A lone tryptophan stands out in this site on bacterial maleylpyruvate isomerase, a largely helical surface rich in arginines and bordered by a short loop. We start from a 93-residue minibinder built on β-strands.

Target sequence: MTGQDDSGRAALRARQGAGARYDAEAAPHADLLLARRGTAYFARKLNELDDRELDAPSLQEGWTRRRLVARVSLQARGLAIALKALREPLILEEAEWRPDLALAATLPARALRHLFVHSAKHLDVEWRDLPGEGWDGPRIRLDGAEVAPRQTPRLRAIAVWHASVDLGNGGRWRDVPEECRI

Starting binder: SIILVIEADVYIIDAEGETEVTVEFEVEVEDLEDGGSAEVTTTVEHDGEEVDLTFTVSFDEDDNVVVDLDPDLDENIYGLQLAGAKVVEVVEN

A model of the two together, with the target as the first chain:
Amino acid sequence: MTGQDDSGRAALRARQGAGARYDAEAAPHADLLLARRGTAYFARKLNELDDRELDAPSLQEGWTRRRLVARVSLQARGLAIALKALREPLILEEAEWRPDLALAATLPARALRHLFVHSAKHLDVEWRDLPGEGWDGPRIRLDGAEVAPRQTPRLRAIAVWHASVDLGNGGRWRDVPEECRI
Amino acid sequence: SIILVIEADVYIIDAEGETEVTVEFEVEVEDLEDGGSAEVTTTVEHDGEEVDLTFTVSFDEDDNVVVDLDPDLDENIYGLQLAGAKVVEVVEN
Repeated sequence: MTGQDDSGRAALRARQGAGARYDAEAAPHADLLLARRGTAYFARKLNELDDRELDAPSLQEGWTRRRLVARVSLQARGLAIALKALREPLILEEAEWRPDLALAATLPARALRHLFVHSAKHLDVEWRDLPGEGWDGPRIRLDGAEVAPRQTPRLRAIAVWHASVDLGNGGRWRDVPEECRI
Repeated sequence: SIILVIEADVYIIDAEGETEVTVEFEVEVEDLEDGGSAEVTTTVEHDGEEVDLTFTVSFDEDDNVVVDLDPDLDENIYGLQLAGAKVVEVVEN
């Protein structure tokens, strides 16, 4: 008997493949959707701004648009690192990482836009990689407060939806989901 | 050669919510053997814009087909989530 028969028959039996990147069943699906919708809304509003327009004031008193982008980006990175720590050891760079808003806000526009995209993707991956029991795991520390892992999607959603309006280039409070109008 | 026809259901996520789309694509079993993988990009239209969907297909330790969707936020400014995937046809050449 040949190994070709086994290989061919296995492939022909076509297995129910489930991508490894599904959210866990226990994940807070409604809040994750709010966060992902808000991230997409913010990303579009950011993409509509030219690089020079990032230096203009936002609707948040005393903040440039650049500073808003930096803040939402650093939140995502901080959340991603904290969530990863629940399931595996951090590498040295992650363990030593600290948010530095003033520094991040001085990045060239291209680097700042990359920081947003990369940090948002990083957070999304860490949410997808969090197993069901991890969503009910120990509280994580974010900006001097302790939060439950299952609270992190709603915290992100509120931040990105509010920032989308505060960018001041057409985001509207009425577009913000009622759950995030606080 | 043996070709797998894969059907994948994807959520495209924008500010208003999620939209489910279904795509089909092919991978060769030869590319998946010996710990290999195949990357396939397909394109759908969403709200008048092209959205690229990039899948990586492999076998797990039990020879189950695994489909992974790149959740990349790119210039199309969408969230992407895999809703399901399955092999719907096996073709022999």

All structures and binding outcomes here are computed, and none is measured. Each candidate edits the incumbent, the best binder so far, and is compared with it.

## Candidate 1: E49M+Y78E

If we introduce E49M+Y78E, the prediction is much looser binding. In the start, the binder's strand residue Glu49 forms a salt bridge with target Arg44, which its loop residue Tyr78 brushes. Methionine cannot keep that charge pair, and glutamate replaces a broad ring with a charge. The variant cannot be placed reliably, so we have no new contacts to interpret.

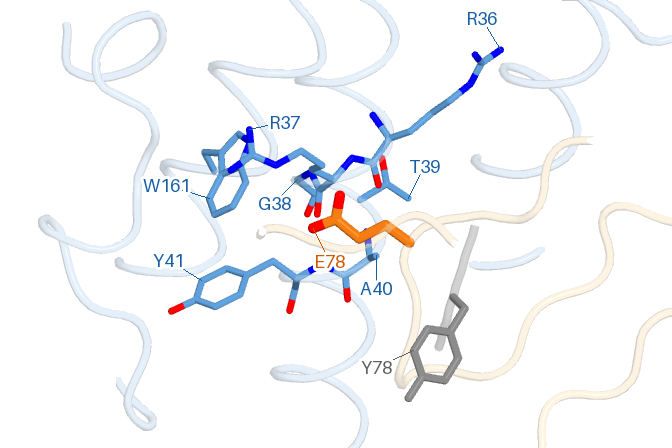
Y78E laid onto the earlier pose near target Arg37, Ala40 and Tyr41, with the old side chain gray, the new one orange and target residues blue. These views use one predicted model apiece and draw its polar contacts as dashes; the text goes by what most predictions agree on, which may be fewer bonds.

## Candidate 2: G17E

For the G17E variant, predicted affinity holds steady. Binder position 17, on the second strand, only grazes target Arg37 as either glycine or glutamate, and no salt bridge forms. Small gains elsewhere, at target Lys121 and Tyr22, do not displace the incumbent.

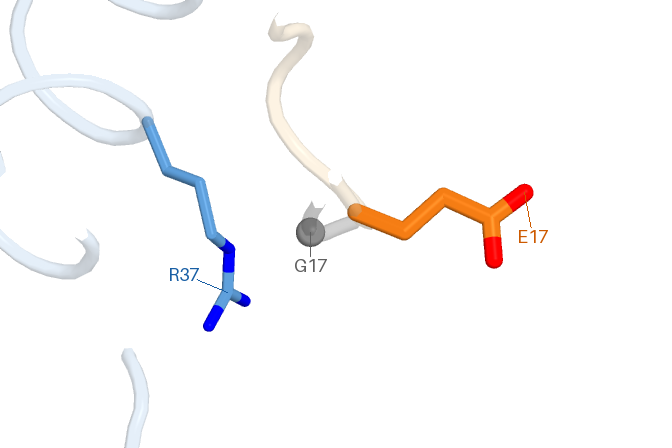
G17E beside target Arg37.

## Candidate 3: Q81Y

For the Q81Y variant, the computed strength of binding shrinks. Gln81, on the binder's last strand, lies against target Arg36 and hydrogen bonds to Asp124. Tyrosine touches both but loses the hydrogen bond, which suggests that a flexible amide suits this charged spot better than a rigid ring.

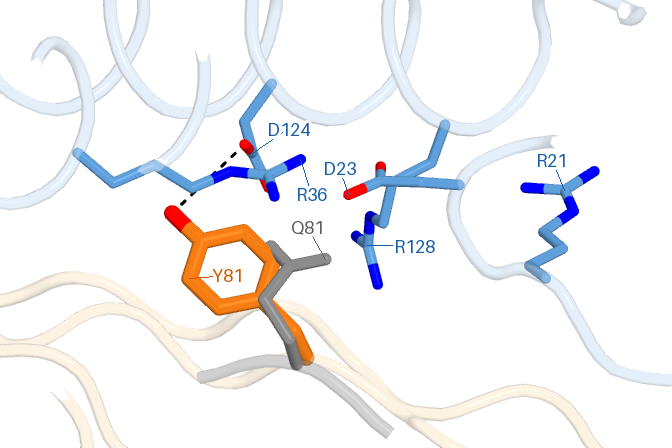
Q81Y with target Arg36, Asp124 and Arg128.

## Candidate 4: L80I+V90L

The L80I+V90L variant is predicted to bind worse than the incumbent. Both positions are on the binder's last strand. Ile80 gains a backbone hydrogen bond to target Arg128, which leucine only skimmed, while position 90 trades a faint contact with target Ala11 for one with Leu12. The binder shifts and its Asp68 stops leaning on target Arg21, perhaps outweighing the new bond.

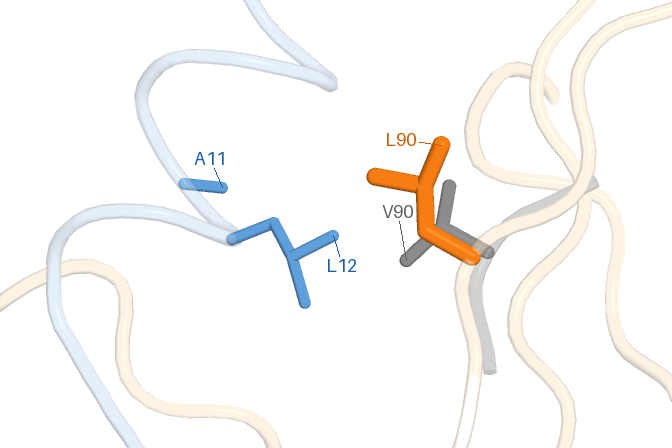
V90L near target Ala11 and Leu12.

## Candidate 5: D70L+L80M

With D70L+L80M, the modelled binder grips the target worse. Leucine removes the salt bridge from binder Asp70, on the fifth strand, to target Lys121, and Met80 stays as marginal to target Arg128 as its predecessor. Packing against target Arg36, Arg44 and Arg128 also falls away elsewhere, despite a new hydrogen bond to Asp23. We cannot divide the cost between the edits.

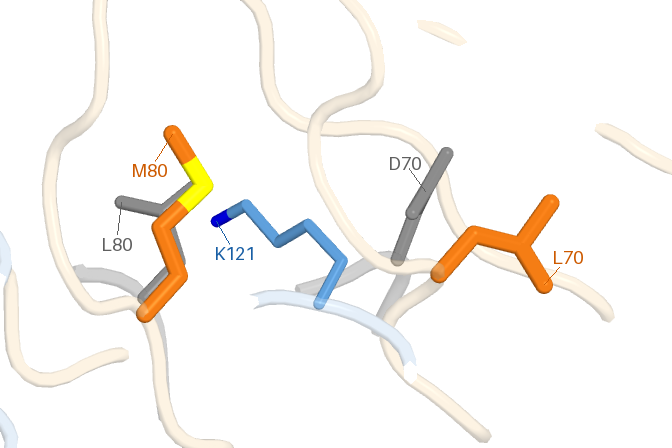
D70L+L80M, with target Lys121 drawn.

## Candidate 6: A15V+V65F

The A15V+V65F variant is predicted to be a far weaker binder than the incumbent. In a binder loop, Val15 keeps alanine's backbone hydrogen bond to target Arg37 and its contact with Tyr41. On the fifth strand, Phe65 settles against target Ala18, which valine hardly reached. But the binder moves, losing its salt bridge to target Lys121 and the packing of its Ile77 against target Ala43 and Arg44. The added bulk may be levering it out of place.

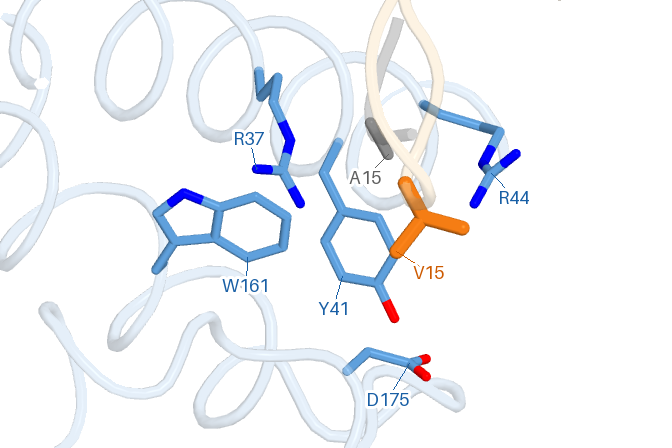
A15V among target Arg37, Tyr41 and Trp161.

## Candidate 7: D62Y+L82W

If we introduce D62Y+L82W, we expect looser binding. The binder's loop position 62 goes from no stable contact to a light touch on target Arg15. On the last strand, Leu82 rests against target Tyr22, whereas tryptophan lies against Ala20 and Arg21. The binder repositions and exchanges several contacts, so the large ring may be disturbing a fit that leucine already provides.

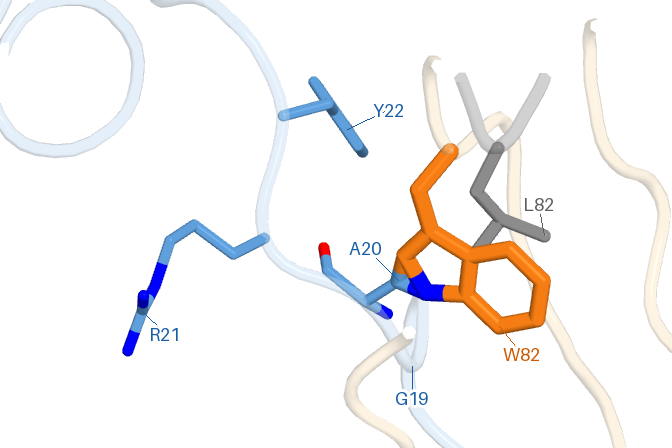
L82W beside target Ala20, Arg21 and Tyr22.

## Candidate 8: E49K

For the E49K variant, computed affinity is about unchanged. Reversing the charge removes the salt bridge to target Arg44, and the lysine finds no lasting partner. The binder shifts, picking up contacts with target Leu12 and Lys121. The bridge therefore looks dispensable, which casts suspicion on Y78E in the first candidate without proving it responsible.

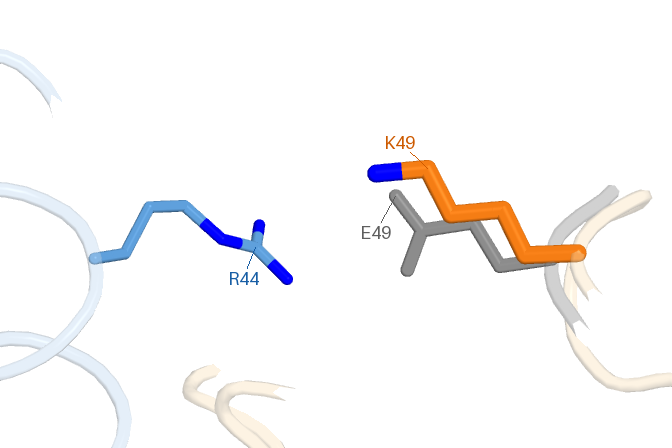
E49K near target Arg44.

## Candidate 9: E18A+A85V

For the E18A+A85V variant, the predicted strength of binding grows. Alanine on the binder's second strand mostly gives up the contact of Glu18 with target Leu33. On the last strand, Val85 makes a backbone hydrogen bond to target Tyr22, which alanine only approached. Valine favors strand geometry and might steady that backbone, although the same bond appeared with alanine in the G17E variant.

Elsewhere, the binder gains contacts with target Arg44, Ala120 and Lys121 and gives up contacts with Arg21 and Arg128. Neither edit can claim the gain alone, and both carry forward in the new incumbent.

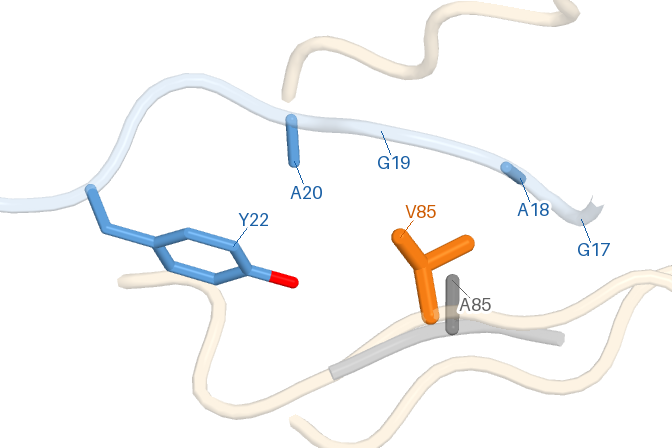
A85V beside target Ala18, Gly19 and Tyr22.

## Candidate 10: I77D+G79L

Set against the incumbent, I77D+G79L is predicted to bind better. The binder's loop residue Ile77 lies against target Arg44 and Asn47. Aspartate keeps both contacts, reaches Ala43 and hydrogen bonds to Asn47, as a short polar side chain is well placed to do. On the last strand, Gly79 offers almost nothing to target Ala40, while leucine extends to Arg36 and Asp124.

Filling that space and satisfying a polar partner plausibly both help, although hydrogen bonds from binder Tyr78 and Gln81 are lost. This pair joins the incumbent.

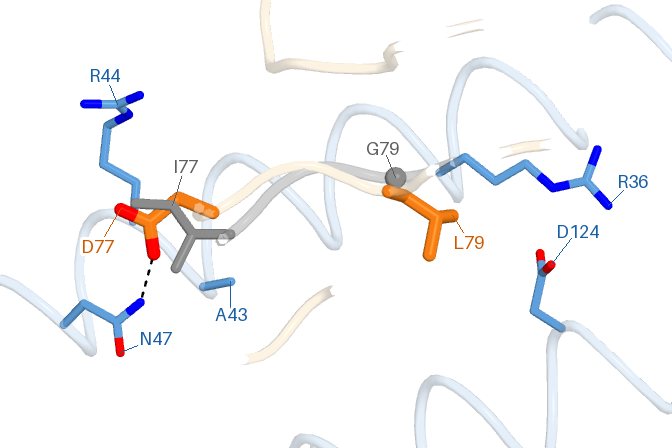
I77D+G79L with target Arg36, Ala43, Arg44, Asn47 and Asp124.

## Candidate 11: V65I+D77E

With V65I+D77E, the binder is expected to grip less well. Each edit adds just one carbon. Binder Val65 contacts target Ala18 and pairs its backbone with Gly19, but isoleucine only skims that loop, and binder Val67 loses its backbone bond to Gly19 too. Glu77 retains target Arg44 while losing Ala43 and the hydrogen bond to Asn47. Since the charge is unchanged, the fit at these positions seems sensitive to length and shape.

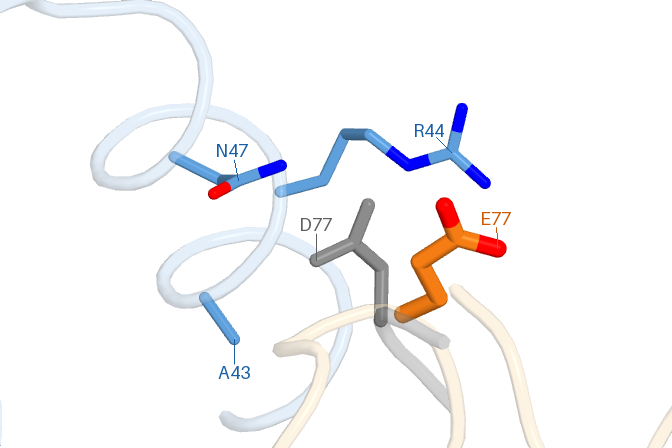
D77E beside target Ala43, Arg44 and Asn47.

## Candidate 12: D72F

The D72F variant is a stronger predicted binder than the incumbent. Asp72, in a binder loop, scarcely reaches target Lys121. Phenylalanine lies against Ala120, Lys121 and Asp124 on one target helix. A ring can cover the alanine's methyl group and the lysine's aliphatic stem, and removing a carboxylate near Asp124 may also help.

The binder shifts, its Asn76 gaining a backbone hydrogen bond to target Arg44 and its Leu79 reaching target Thr39, while contacts around target Ala18 rearrange. This time the gain belongs to a single edit, and D72F carries forward.

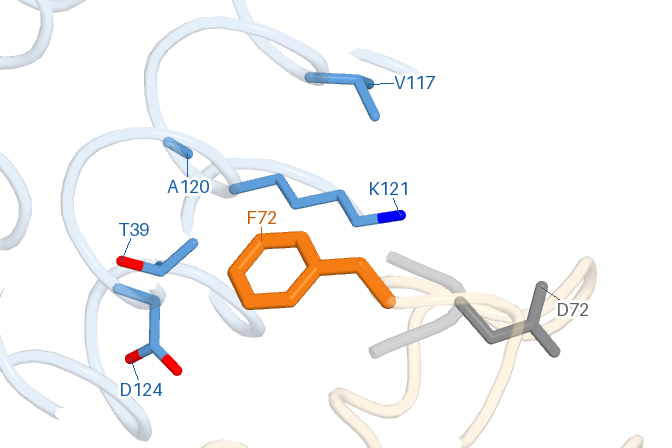
D72F with target Ala120, Lys121 and Asp124.

## Candidate 13: D70L+V85A

If we introduce D70L+V85A, modelled binding stays steady. Binder Leu70 again forfeits the salt bridge to target Lys121, and Ala85 keeps the backbone hydrogen bond to target Tyr22. Unless the edits offset each other, neither that bridge nor the valine is essential in this background. The incumbent stays.

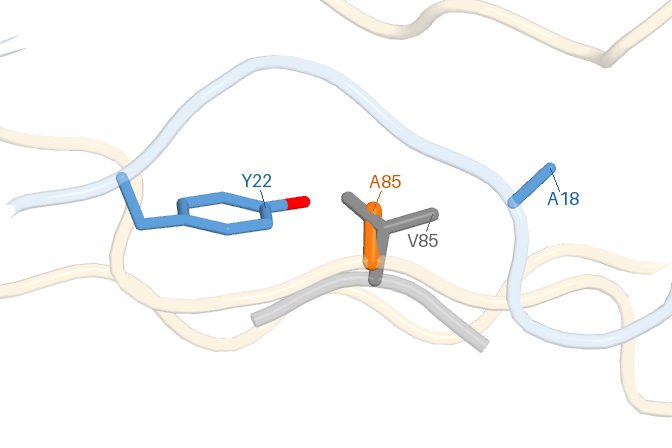
V85A near target Ala18 and Tyr22.

## Candidate 14: I13V+E16D

For the I13V+E16D variant, expected affinity is about the same. Ile13, on the binder's first strand, lies across target Leu33, Arg36 and Arg37, and the smaller valine keeps the arginines. Loop position 16 only brushes target Arg37 with either acid. A salt bridge forms at target Arg44 as one disappears at Arg9, and the incumbent remains.

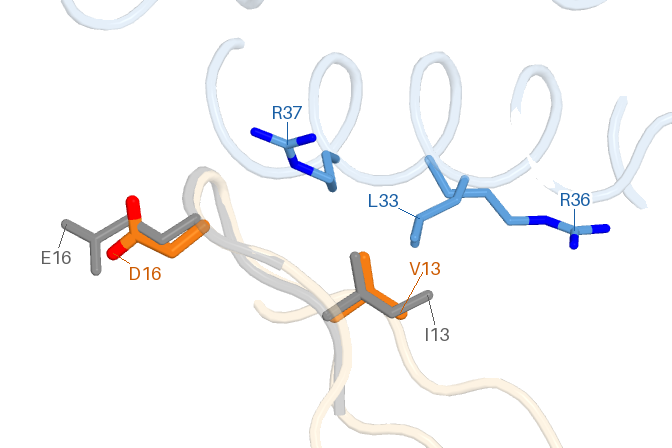
I13V+E16D near target Leu33, Arg36 and Arg37.

## Candidate 15: I13L+A83I

For the I13L+A83I variant, the modelled strength of binding falls. Binder Leu13 only grazes target Leu33, Arg36 and Ala40, while position 83 on the last strand remains marginal to target Tyr22. A contact with target Trp161 appears, but binder Gln81 loses its hydrogen bond to target Arg36. Since valine was tolerated at 13, β-branching may matter there, though A83I could share the cost.

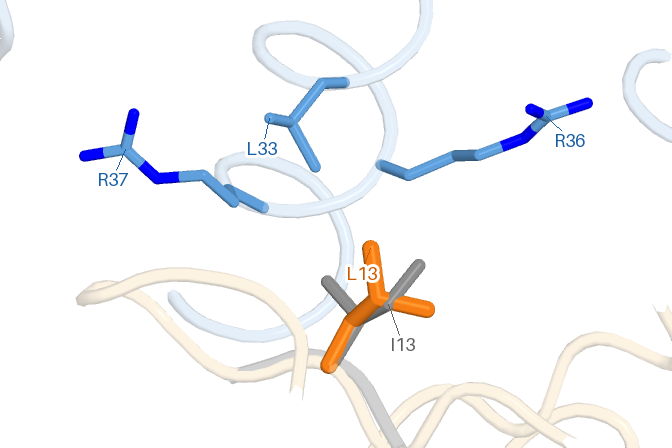
I13L beside target Leu33, Arg36 and Arg37.

## Candidate 16: N64P+L79Y

The N64P+L79Y variant is computed to bind worse than the incumbent. Proline, which lacks a backbone NH and suits strands poorly, moves binder position 64 from target Ala18 to Arg15. Tyr79 keeps leucine's contacts with target Arg36 and Thr39 and adds a hydrogen bond to Asp124. However, binder Phe72 loses target Asp124, and binder Leu73 loses target Ala43 and Val117. The tyrosine may crowd that loop, or the proline may distort the strand.

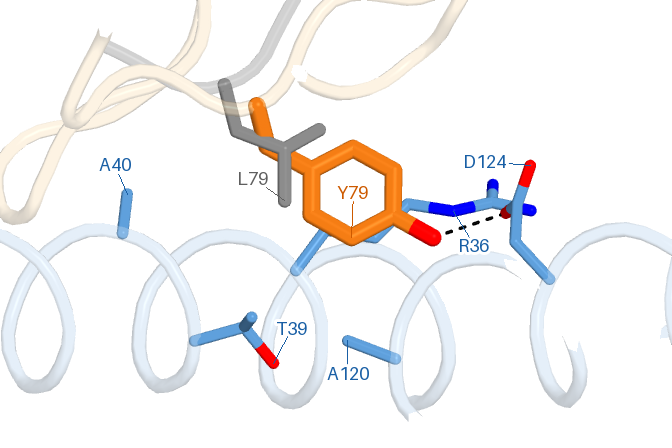
L79Y with target Arg36, Thr39 and Asp124.

## Candidate 17: V66Y+L73Y

With V66Y+L73Y, the binder's predicted grip weakens. Tyr66, on the fifth strand, reaches target Gly19, where valine had no consistent contact. But the binder's loop residue Leu73 nestles against target Ala43 and Val117, and tyrosine holds neither. That small nonpolar patch probably suits leucine better than a long, hydroxyl-tipped ring.

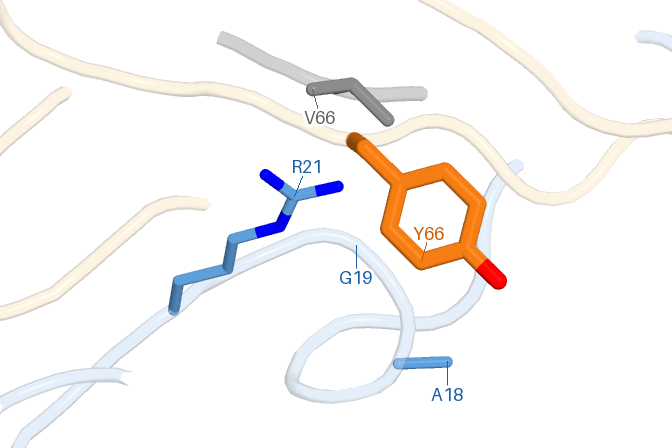
V66Y near target Ala18, Gly19 and Arg21.

## Candidate 18: F72W+L73Y

The F72W+L73Y variant is a weaker predicted binder than the incumbent. Binder Trp72 keeps target Ala120 and Lys121, leaves Asp124, and spreads onto Thr39, Ala43, Phe116 and Val117. Binder Tyr73 again finds no stable partner, and the pose moves, shedding contacts with target Gln16, Ala18 and Arg36. L73Y is common to this loss and the previous one, so tryptophan's own effect remains unresolved.

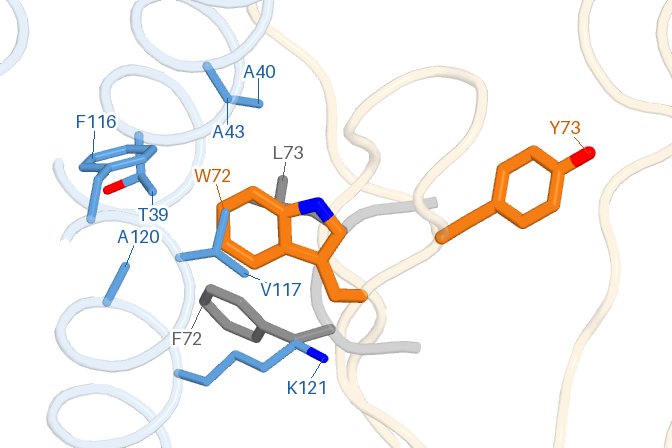
F72W+L73Y among target Thr39, Ala43, Phe116, Val117, Ala120 and Lys121.

## What this target wants

The best design is candidate 12, carrying E18A+D72F+I77D+G79L+A85V. It is predicted to bind far better than the start, and its interface is modelled with confidence.

Final binder: SIILVIEADVYIIDAEGATEVTVEFEVEVEDLEDGGSAEVTTTVEHDGEEVDLTFTVSFDEDDNVVVDLDPFLDENDYLLQLAGVKVVEVVEN

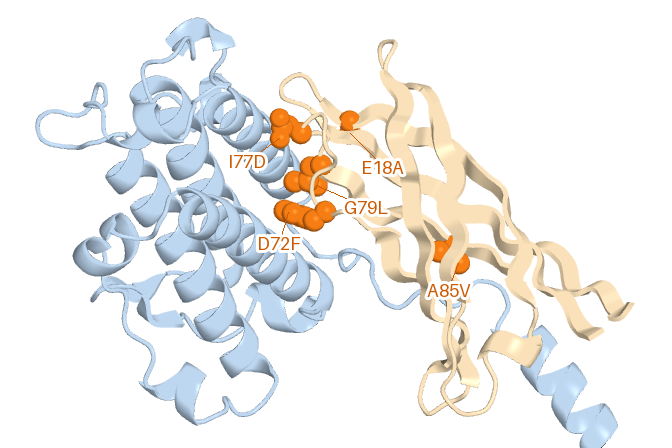
The final complex, with the target pale blue, the binder pale orange and side chains that differ from the start as orange spheres.

The predictions favor a hydrophobic core to the interface, despite the target's many charges. On the binder, that means phenylalanine at 72 over target Ala120 and Lys121, leucine at 73 against Ala43 and Val117, and leucine at 79 beside Arg36 and Thr39. Phe72 has the clearest support because it was changed alone. Around this core they favor closely fitted polar groups, with binder Asp77 bonding to target Asn47 and binder Gln81 to target Arg36.

Further out, they favor isoleucine or valine at binder position 13, and keeping binder Ala15 by target Tyr41 and binder Leu82 by target Tyr22. Either alanine or valine at 85 supports the backbone bond to Tyr22. Salt bridges from binder positions 49 and 70 appear negotiable.

The changes to avoid are mostly oversized ones: tyrosine at binder position 81 and, on the evidence of paired edits, tyrosine at 73 or 79, tryptophan at 82, glutamate at 77 and extra bulk at 65. Added size is favored where it fills open space without dislodging the contacts around it.